Editing a nanobody against a Smittium protein

The target is a cytochrome b5 heme-binding domain-containing protein from Smittium.

Target sequence: MPVASNKESGNRRLPRFARLKPGHSHLDWIKLTTSNVDLRGVDSIRPYSLEEVSKHNKRSDCWMIINNRIYNVTPYLPFHPGGKGELMRAAGKDGTQLFMEYHSWVNPHSMLKACLVGFLS

Starting nanobody, numbered sequentially along the chain: QVQLQESGGGLVQAGGSLRLSCAASGSISGVNSMTWYRQAPGKQREWVATMFRDGDTLYASSVEGRFTLSRDNAKNTVYLQMNSLKPEDTAVYYCNLGLSFQQYWGQGTQVTVSS

Predicted structure:
């Protein structure tokens, strides 16, 4: 049963931004990705099977396939404008559509390049 | 369907160079990536390098800095420039086209690097 709230049907809504903790703005993400901190968590980039990617499906270990590339989005979760829970809907899966719904005007690879772990093979 | 033809393999001395070609024919409109793999006798197939549709490239750590991908869109051909070759690079090199639900493989081209 949906909660009987004051929300009205029929209104189109833009994706809702989560309230992010201080230090987790988009600018802070850019600073982090350019700081030479290891955001990948793997020794080298390589191909992965869908089965391998699917094991990385927890908030503490979250990978995502976007346009055939695989990213360790674990460090990105606190920075996601839709909140951690929304991005986790595609944890360990192909999240291309979900990601583009929140970032329709952004090249995903340029945003997540520092987290690249490989590609789907 | 899509057909792949590798070429450019051969015998070369250590420190030398070769350029491999992977020419694709047929419809390639759904191709996401073009990948080189290699397999030495008695070993598992090993990923070498991948070029994505947008032109971006990835390399295995064992070849990064020595191998370079490029492409000629008019010929639907991806090239693998292999420099500073080592005996460890000796293998049959295979081209692979990756689509959403299918992969296509070439027949392979032999690269032999002598000491």
């Amino acid at each position: 049963m949906p909660v009987a709230s004051n929300k009205e049907s029929g209104n189109r809504r833009l994706p809702r931004f989560a309230r992010l903790k201080p230090g987790h703005s988009h600018l802070d993400w850019i600073k982090l990705t350019t700081s030479n901190v290891d955001l990948r968590g793997v020794d080298s980039i390589r191909p992965y099977s869908l089965e391998e990617v699917s094991k990385h499906n927890k908030r503490s270990d979250c990978w995502m396939i976007i346009n055939n590339r695989i990213y360790n989005v674990t460090p990105y979760l606190p920075f996601h404008p839709g909140g951690k829970g929304e991005l986790m809907r595609a944890a360990g899966k192909d999240g291309t559509q979900l990601f583009m719904e929140y970032h329709s005007w952004v090249n995903p690879h340029s945003m997540l390049k520092a987290c690249l772990v490989g590609f789907l093979s | 369907q899509v057909q792949l033809q590798e070429s450019g393999g051969g015998l070369v001395q250590a420190g030398g160079s070769l350029r491999l070609s992977c020419a694709a024919s047929g419809s390639i409109s759904g191709v996401n990536s073009m990948t080189w793999y290699r397999q030495a006798p008695g070993k598992q197939r090993e990923w070498v390098a991948t070029m994505f549709r947008d032109g971006d490239t990835l390399y295995a750590s064992s070849v990064e800095g020595r191998f370079t991908l490029s492409r000629d869109n008019a010929k639907n051909t991806v090239y693998l420039q292999m420099n500073s070759l080592k005996p460890e690079d000796t293998a049959v090199y295979y081209c692979n086209l990756g689509l959403s639900f299918q992969q296509y493989w070439g027949q392979g081209t032999q690269v032999t690097v002598s000491s």

Every structure and binding outcome here is a computational prediction, and none comes from an assay.

What happens with T50I, in the binder's CDR2? Predicted affinity increases greatly, making this the running best. Both side chains rest against target F119, but isoleucine replaces a hydroxyl with hydrocarbon, which probably suits the aromatic ring better. Binder W47 also gains a hydrogen bond to the backbone of target I45, while binder D56 and L58 lose contact with target H109 and F119, respectively.

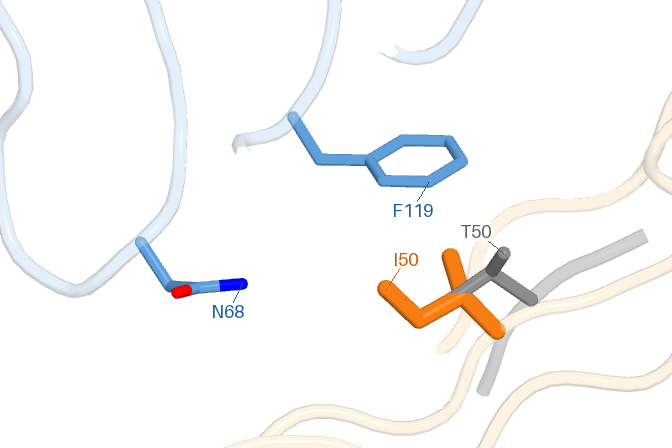
T50I beside target N68 and F119, with the old side chain gray, the new one orange and target residues blue. Dashes in these pictures mark polar contacts in a single prediction; the text counts only contacts that most of the models share.

How does D54G+D56F, further along CDR2, fare? It ranks far worse, and the binder cannot be placed reliably. Both aspartates formed salt bridges with target R69. Neither replacement carries a charge, so losing that pairing is the likely cause.

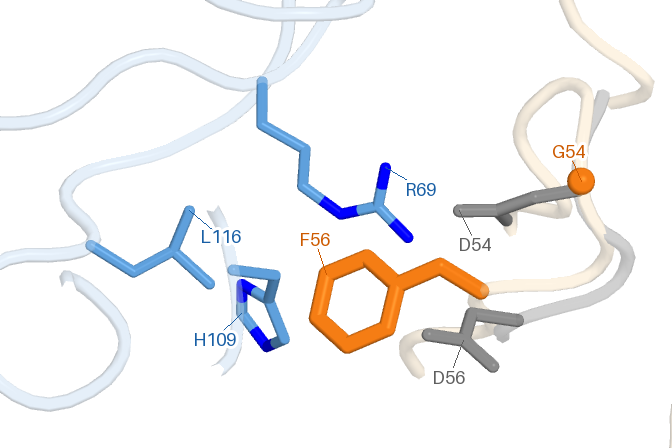
D54G+D56F laid onto the earlier pose, with target R69, H109 and L116.

What about I50G+F52W? Predicted binding is much weaker, with no dependable pose. Binder I50 and F52 both lay against target F119, and F52 also met target N68 and R69. Glycine may leave a hole and tryptophan may crowd its neighbors, but their effects cannot be separated.

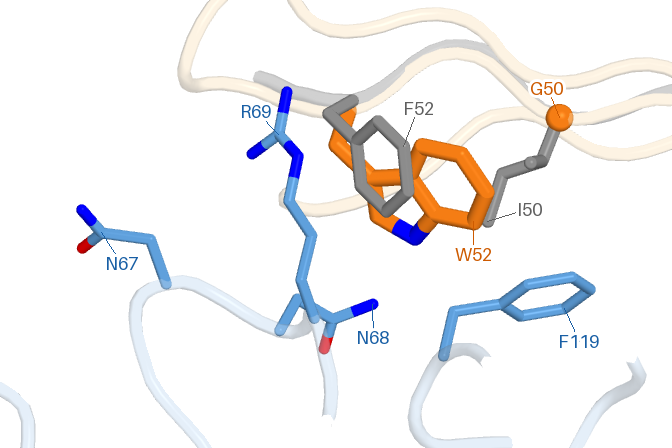
I50G+F52W on the earlier pose, with target N67, N68, R69 and F119.

Where does D54W+D56N lead? It is strongly disfavored by the calculation, which settles on no clear complex. Asparagine keeps roughly the shape of aspartate, yet both negative charges facing target R69 are gone again, suggesting that the arginine needs an acidic partner.

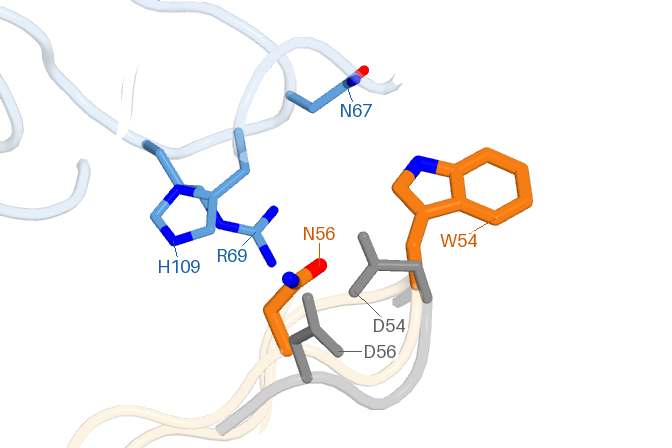
D54W+D56N on the earlier pose, near target N67, R69 and H109.

What does N32E+G98R do, in CDR1 and CDR3? It ranks better and becomes the running best. Where glycine had no steady contact, binder R98 lies against target L120 and hydrogen bonds to the backbone of target S121. Binder Q103 gains a bond to that backbone too, though W47 loses its bond to target I45. Position 32 only grazes target N68 either way, so the long arginine is the likelier contributor, although it is not tested alone.

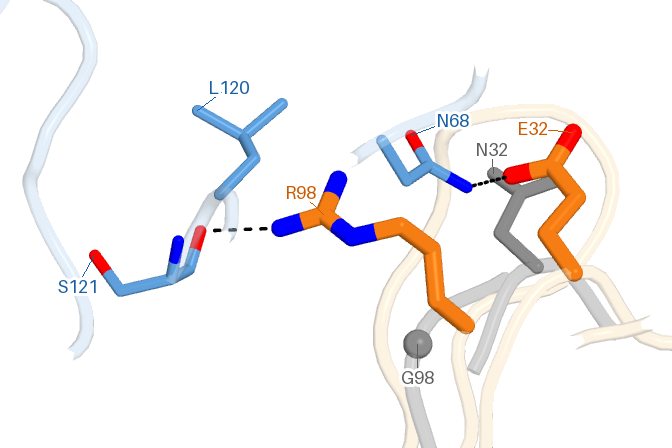
N32E+G98R with target N68, L120 and S121.

And L58Y, in CDR2? Predicted affinity is about the same, so leucine stays. Tyrosine sits against target I45 and L116, which leucine only brushed, while binder D56 and R98 pick up contacts with target H109 and N68, respectively. Added contact need not improve a design.

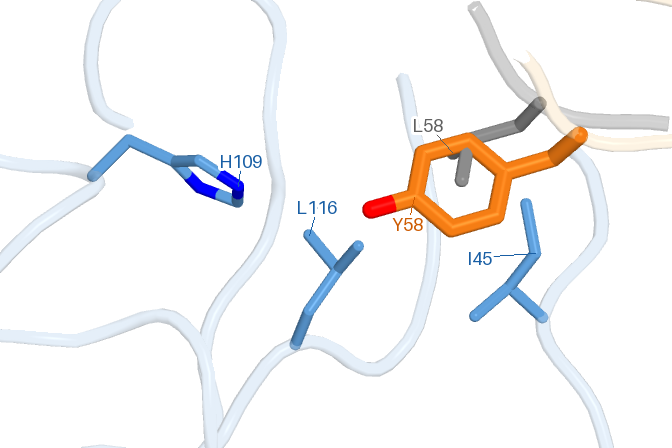
L58Y with target I45, H109 and L116.

What follows from E32Q+R98A? Predicted affinity decreases. Binder Q32 makes fuller contact, with target N67 and N68, but alanine gives up arginine's hold on target L120 and S121. Binder Q103 loses its hydrogen bond to S121 as binder Y37 gains one. The loss of arginine's reach plausibly outweighs the gains.

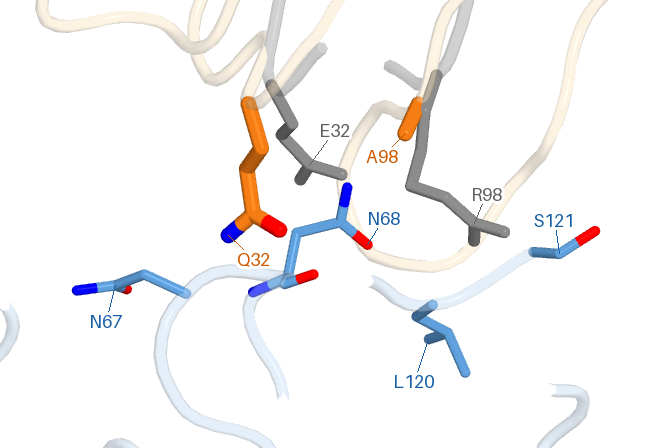
E32Q+R98A with target N67, N68, L120 and S121.

How does F52L+Q103P compare with the running best? It ranks far worse. Leucine keeps contact with target R69 but loses F119, and proline in CDR3 drops the hydrogen bond to target S121. Either loss could matter, as could proline's constraint on the loop.

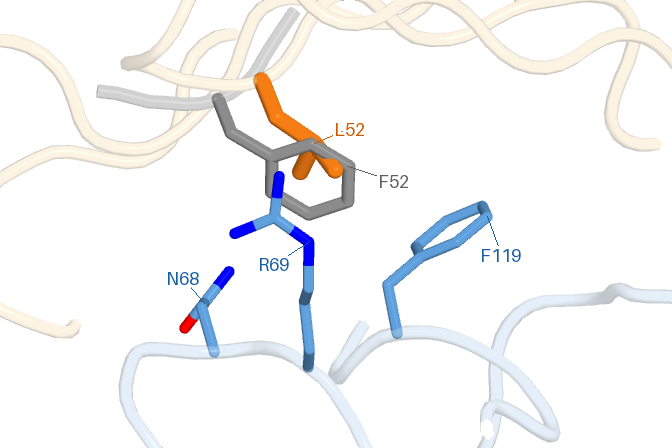
F52L with target N68, R69 and F119.

What should we expect of I50K+L58F? Predicted binding is far weaker. Lysine still meets target F119, but puts a charge at a hydrophobic contact, and CDR3 loses contacts with target L120 and S121. Binder F58 lies against target I45 and L116 as the tolerated tyrosine did, so suspicion falls mainly on lysine.

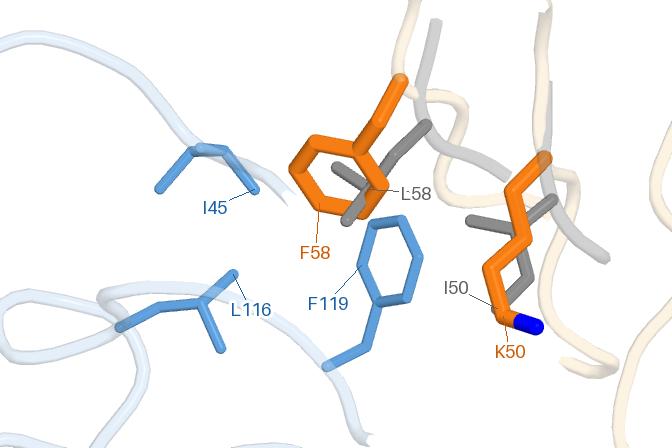
I50K+L58F with target I45, L116 and F119.

What does a round with D54E+Q103V bring? Predicted affinity increases, and both edits enter the running best. Glutamate keeps the salt bridge to target R69 with a longer side chain. Valine merely skims target S121, giving up glutamine's hydrogen bond, while binder W47 regains its bond to target I45. The longer acid may fit more comfortably, but neither edit can be credited alone.

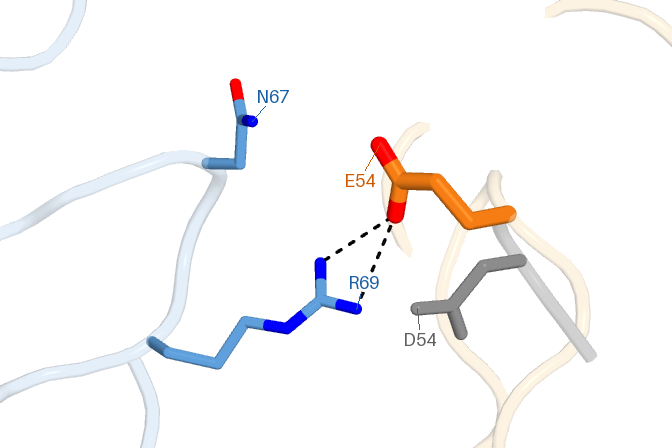
D54E with target N67 and R69.

What about M34V+S100N, in CDR1 and CDR3? Predicted binding is essentially unchanged, and the edits are not kept. Neither position touches the target steadily before or after, which probably explains the indifference.

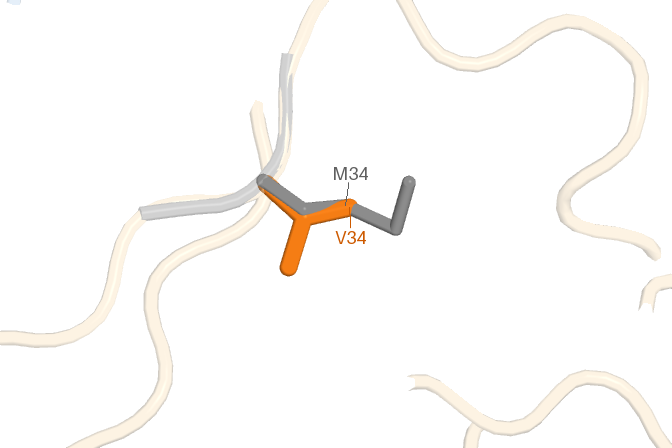
M34V, with no target residue near enough to draw.

How does S33G+F52Y turn out? The calculation strongly disfavors it and finds no trustworthy pose. Binder S33 only brushed target N68, whereas F52 nestled against target N68, R69 and F119. Tyrosine's hydroxyl may not fit there, or glycine may loosen CDR1.

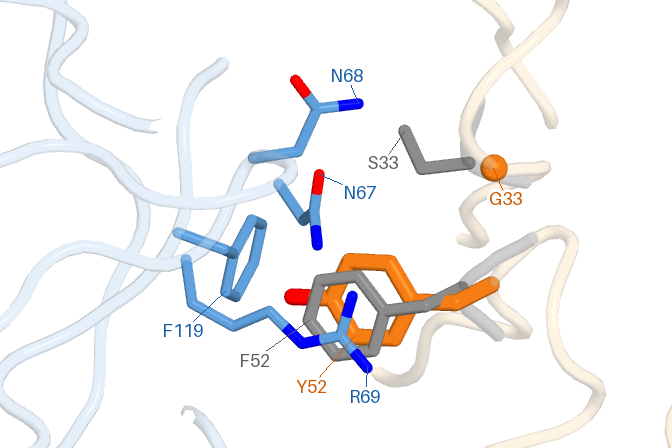
S33G+F52Y on the earlier pose, with target N67, N68, R69 and F119.

And T35G+F52R, in CDR1 and CDR2? Predicted affinity decreases sharply, and the binder's placement becomes uncertain. Both original residues touched target F119. Glycine removes a side chain from that contact, and arginine would bring positive charge near target R69, so both may hurt.

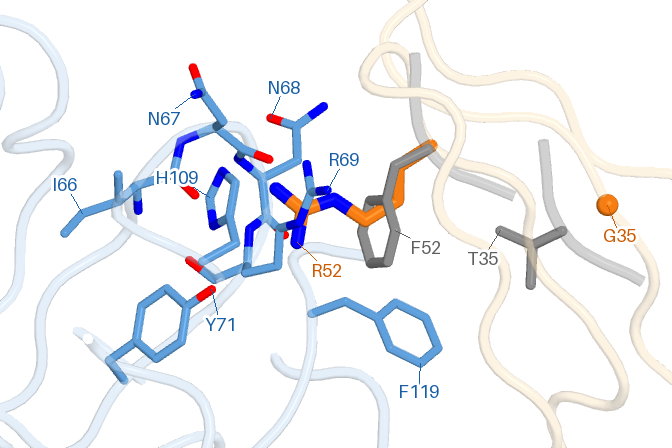
T35G+F52R on the earlier pose, with target residues including N68, R69 and F119.

What does F52P do by itself? It ranks far worse. Proline retains target F119 but loses N68 and R69, and the pose shifts. New contacts form elsewhere, yet binder W47 parts from target I45 and F119. The phenyl ring at 52 appears to help seat the whole binder.

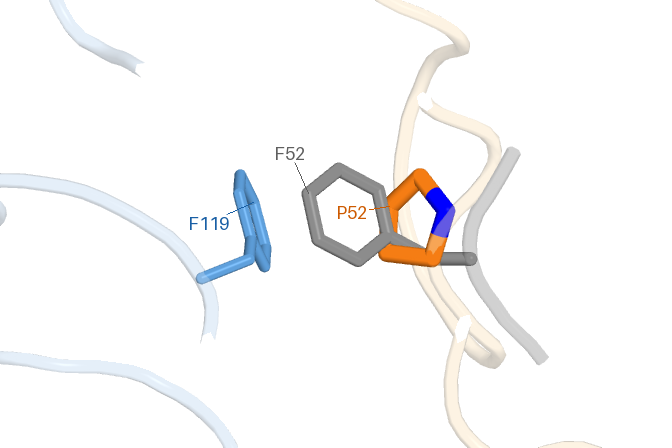
F52P beside target F119, with the old binder laid onto the new pose.

What is the effect of T35F? Predicted binding is much weaker. Phenylalanine keeps threonine's contact with target F119 and adds S121, so the contacts do not explain the result. The ring may be too bulky here.

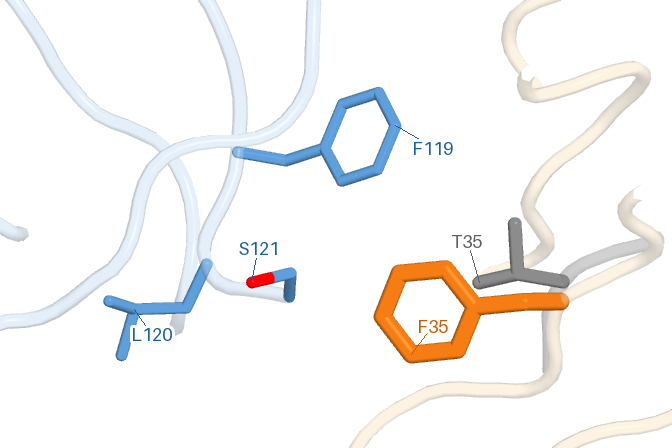
T35F with target F119, L120 and S121.

How about I50Y? It is heavily disfavored by the calculation. Tyrosine still touches target F119 and adds a hydrogen bond to the backbone of target L120, while binder L58 trades target L116 for F119. Taken with the other residues tried at 50, this suggests a site suited to a medium-sized nonpolar side chain.

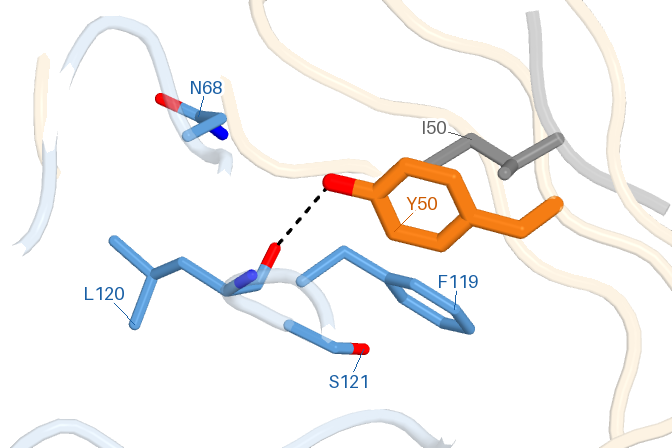
I50Y with target N68, F119, L120 and S121.

Where does I50W+R98L land? It ranks far worse, without a convincing pose. Tryptophan probably overfills isoleucine's place against target F119, and leucine's side chain cannot supply arginine's hydrogen bond to target S121.

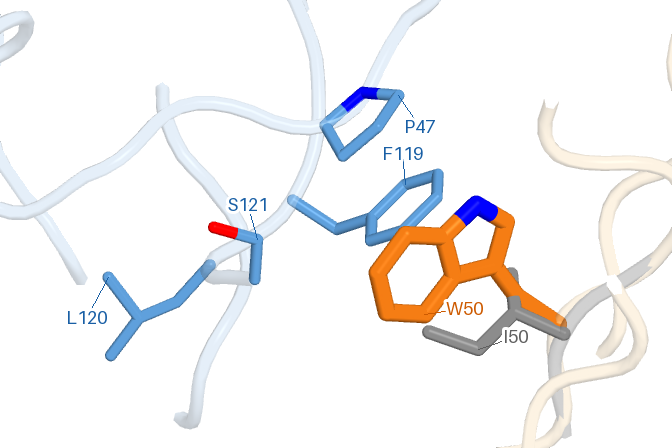
I50W on the earlier pose, with target P47, F119, L120 and S121.

What comes of E32S+S33G, both in CDR1? Predicted affinity decreases. Binder S32 turns a glancing contact with target N68 into packing and a hydrogen bond, while position 33 loses its light touch there. The contacts offer little explanation, though glycine's flexibility could be a cost in both rounds containing S33G.

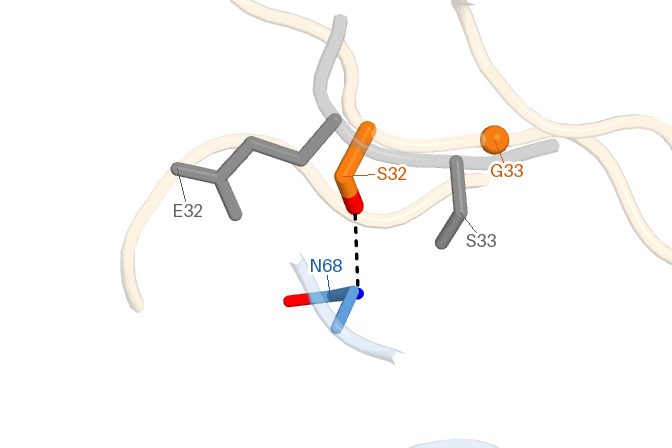
E32S+S33G beside target N68.

How does T35I+R98F fare? Predicted binding is far weaker, and no reliable complex emerges. Isoleucine adds bulk where threonine met target F119, and a phenyl ring cannot replace arginine's hydrogen bond to target S121. Either edit could be responsible.

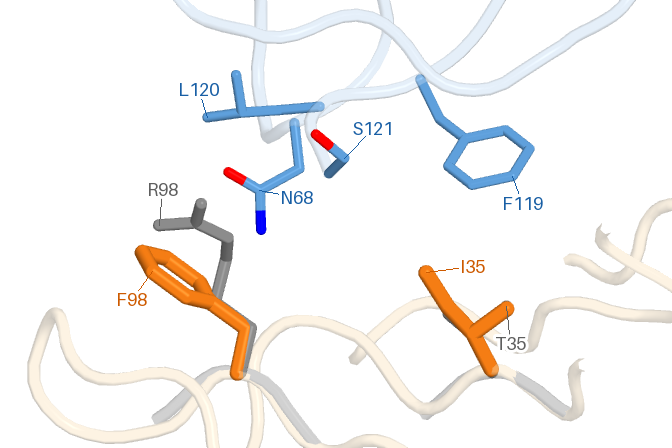
T35I+R98F on the earlier pose, with target N68, F119, L120 and S121.

The overall best carries N32E+T50I+D54E+G98R+Q103V. It ranks far better than the start, and its interface is predicted with confidence.

Final sequence: QVQLQESGGGLVQAGGSLRLSCAASGSISGVESMTWYRQAPGKQREWVAIMFREGDTLYASSVEGRFTLSRDNAKNTVYLQMNSLKPEDTAVYYCNLRLSFQVYWGQGTQVTVSS

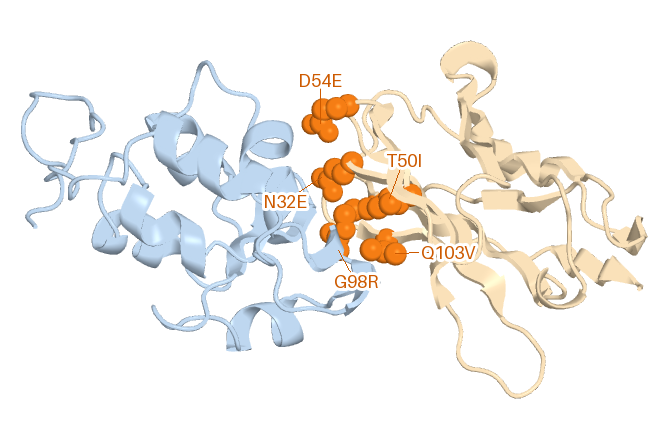
The whole final complex, with the target pale blue, the binder pale orange and side chains that differ from the start as orange spheres.

What, then, does this target want? The predictions favor a snug, largely nonpolar cluster around target F119, made of the binder's small T35, aliphatic I50 and aromatic F52. Framework W47, never edited, joins them and spans target I45, R46 and P47. Binder L58 covers target L116, and tyrosine does about as well there. Around this cluster, the calculation favors acids at binder 54 and 56 facing target R69, and arginine at binder 98 reaching target L120 and the S121 backbone.

The predictions argue against removing both acids, replacing F52 or R98, adding bulk at binder 35, or putting a ring or charge at binder 50, although several of these lessons rest on paired edits. They favor matching size and chemistry over simply adding contacts.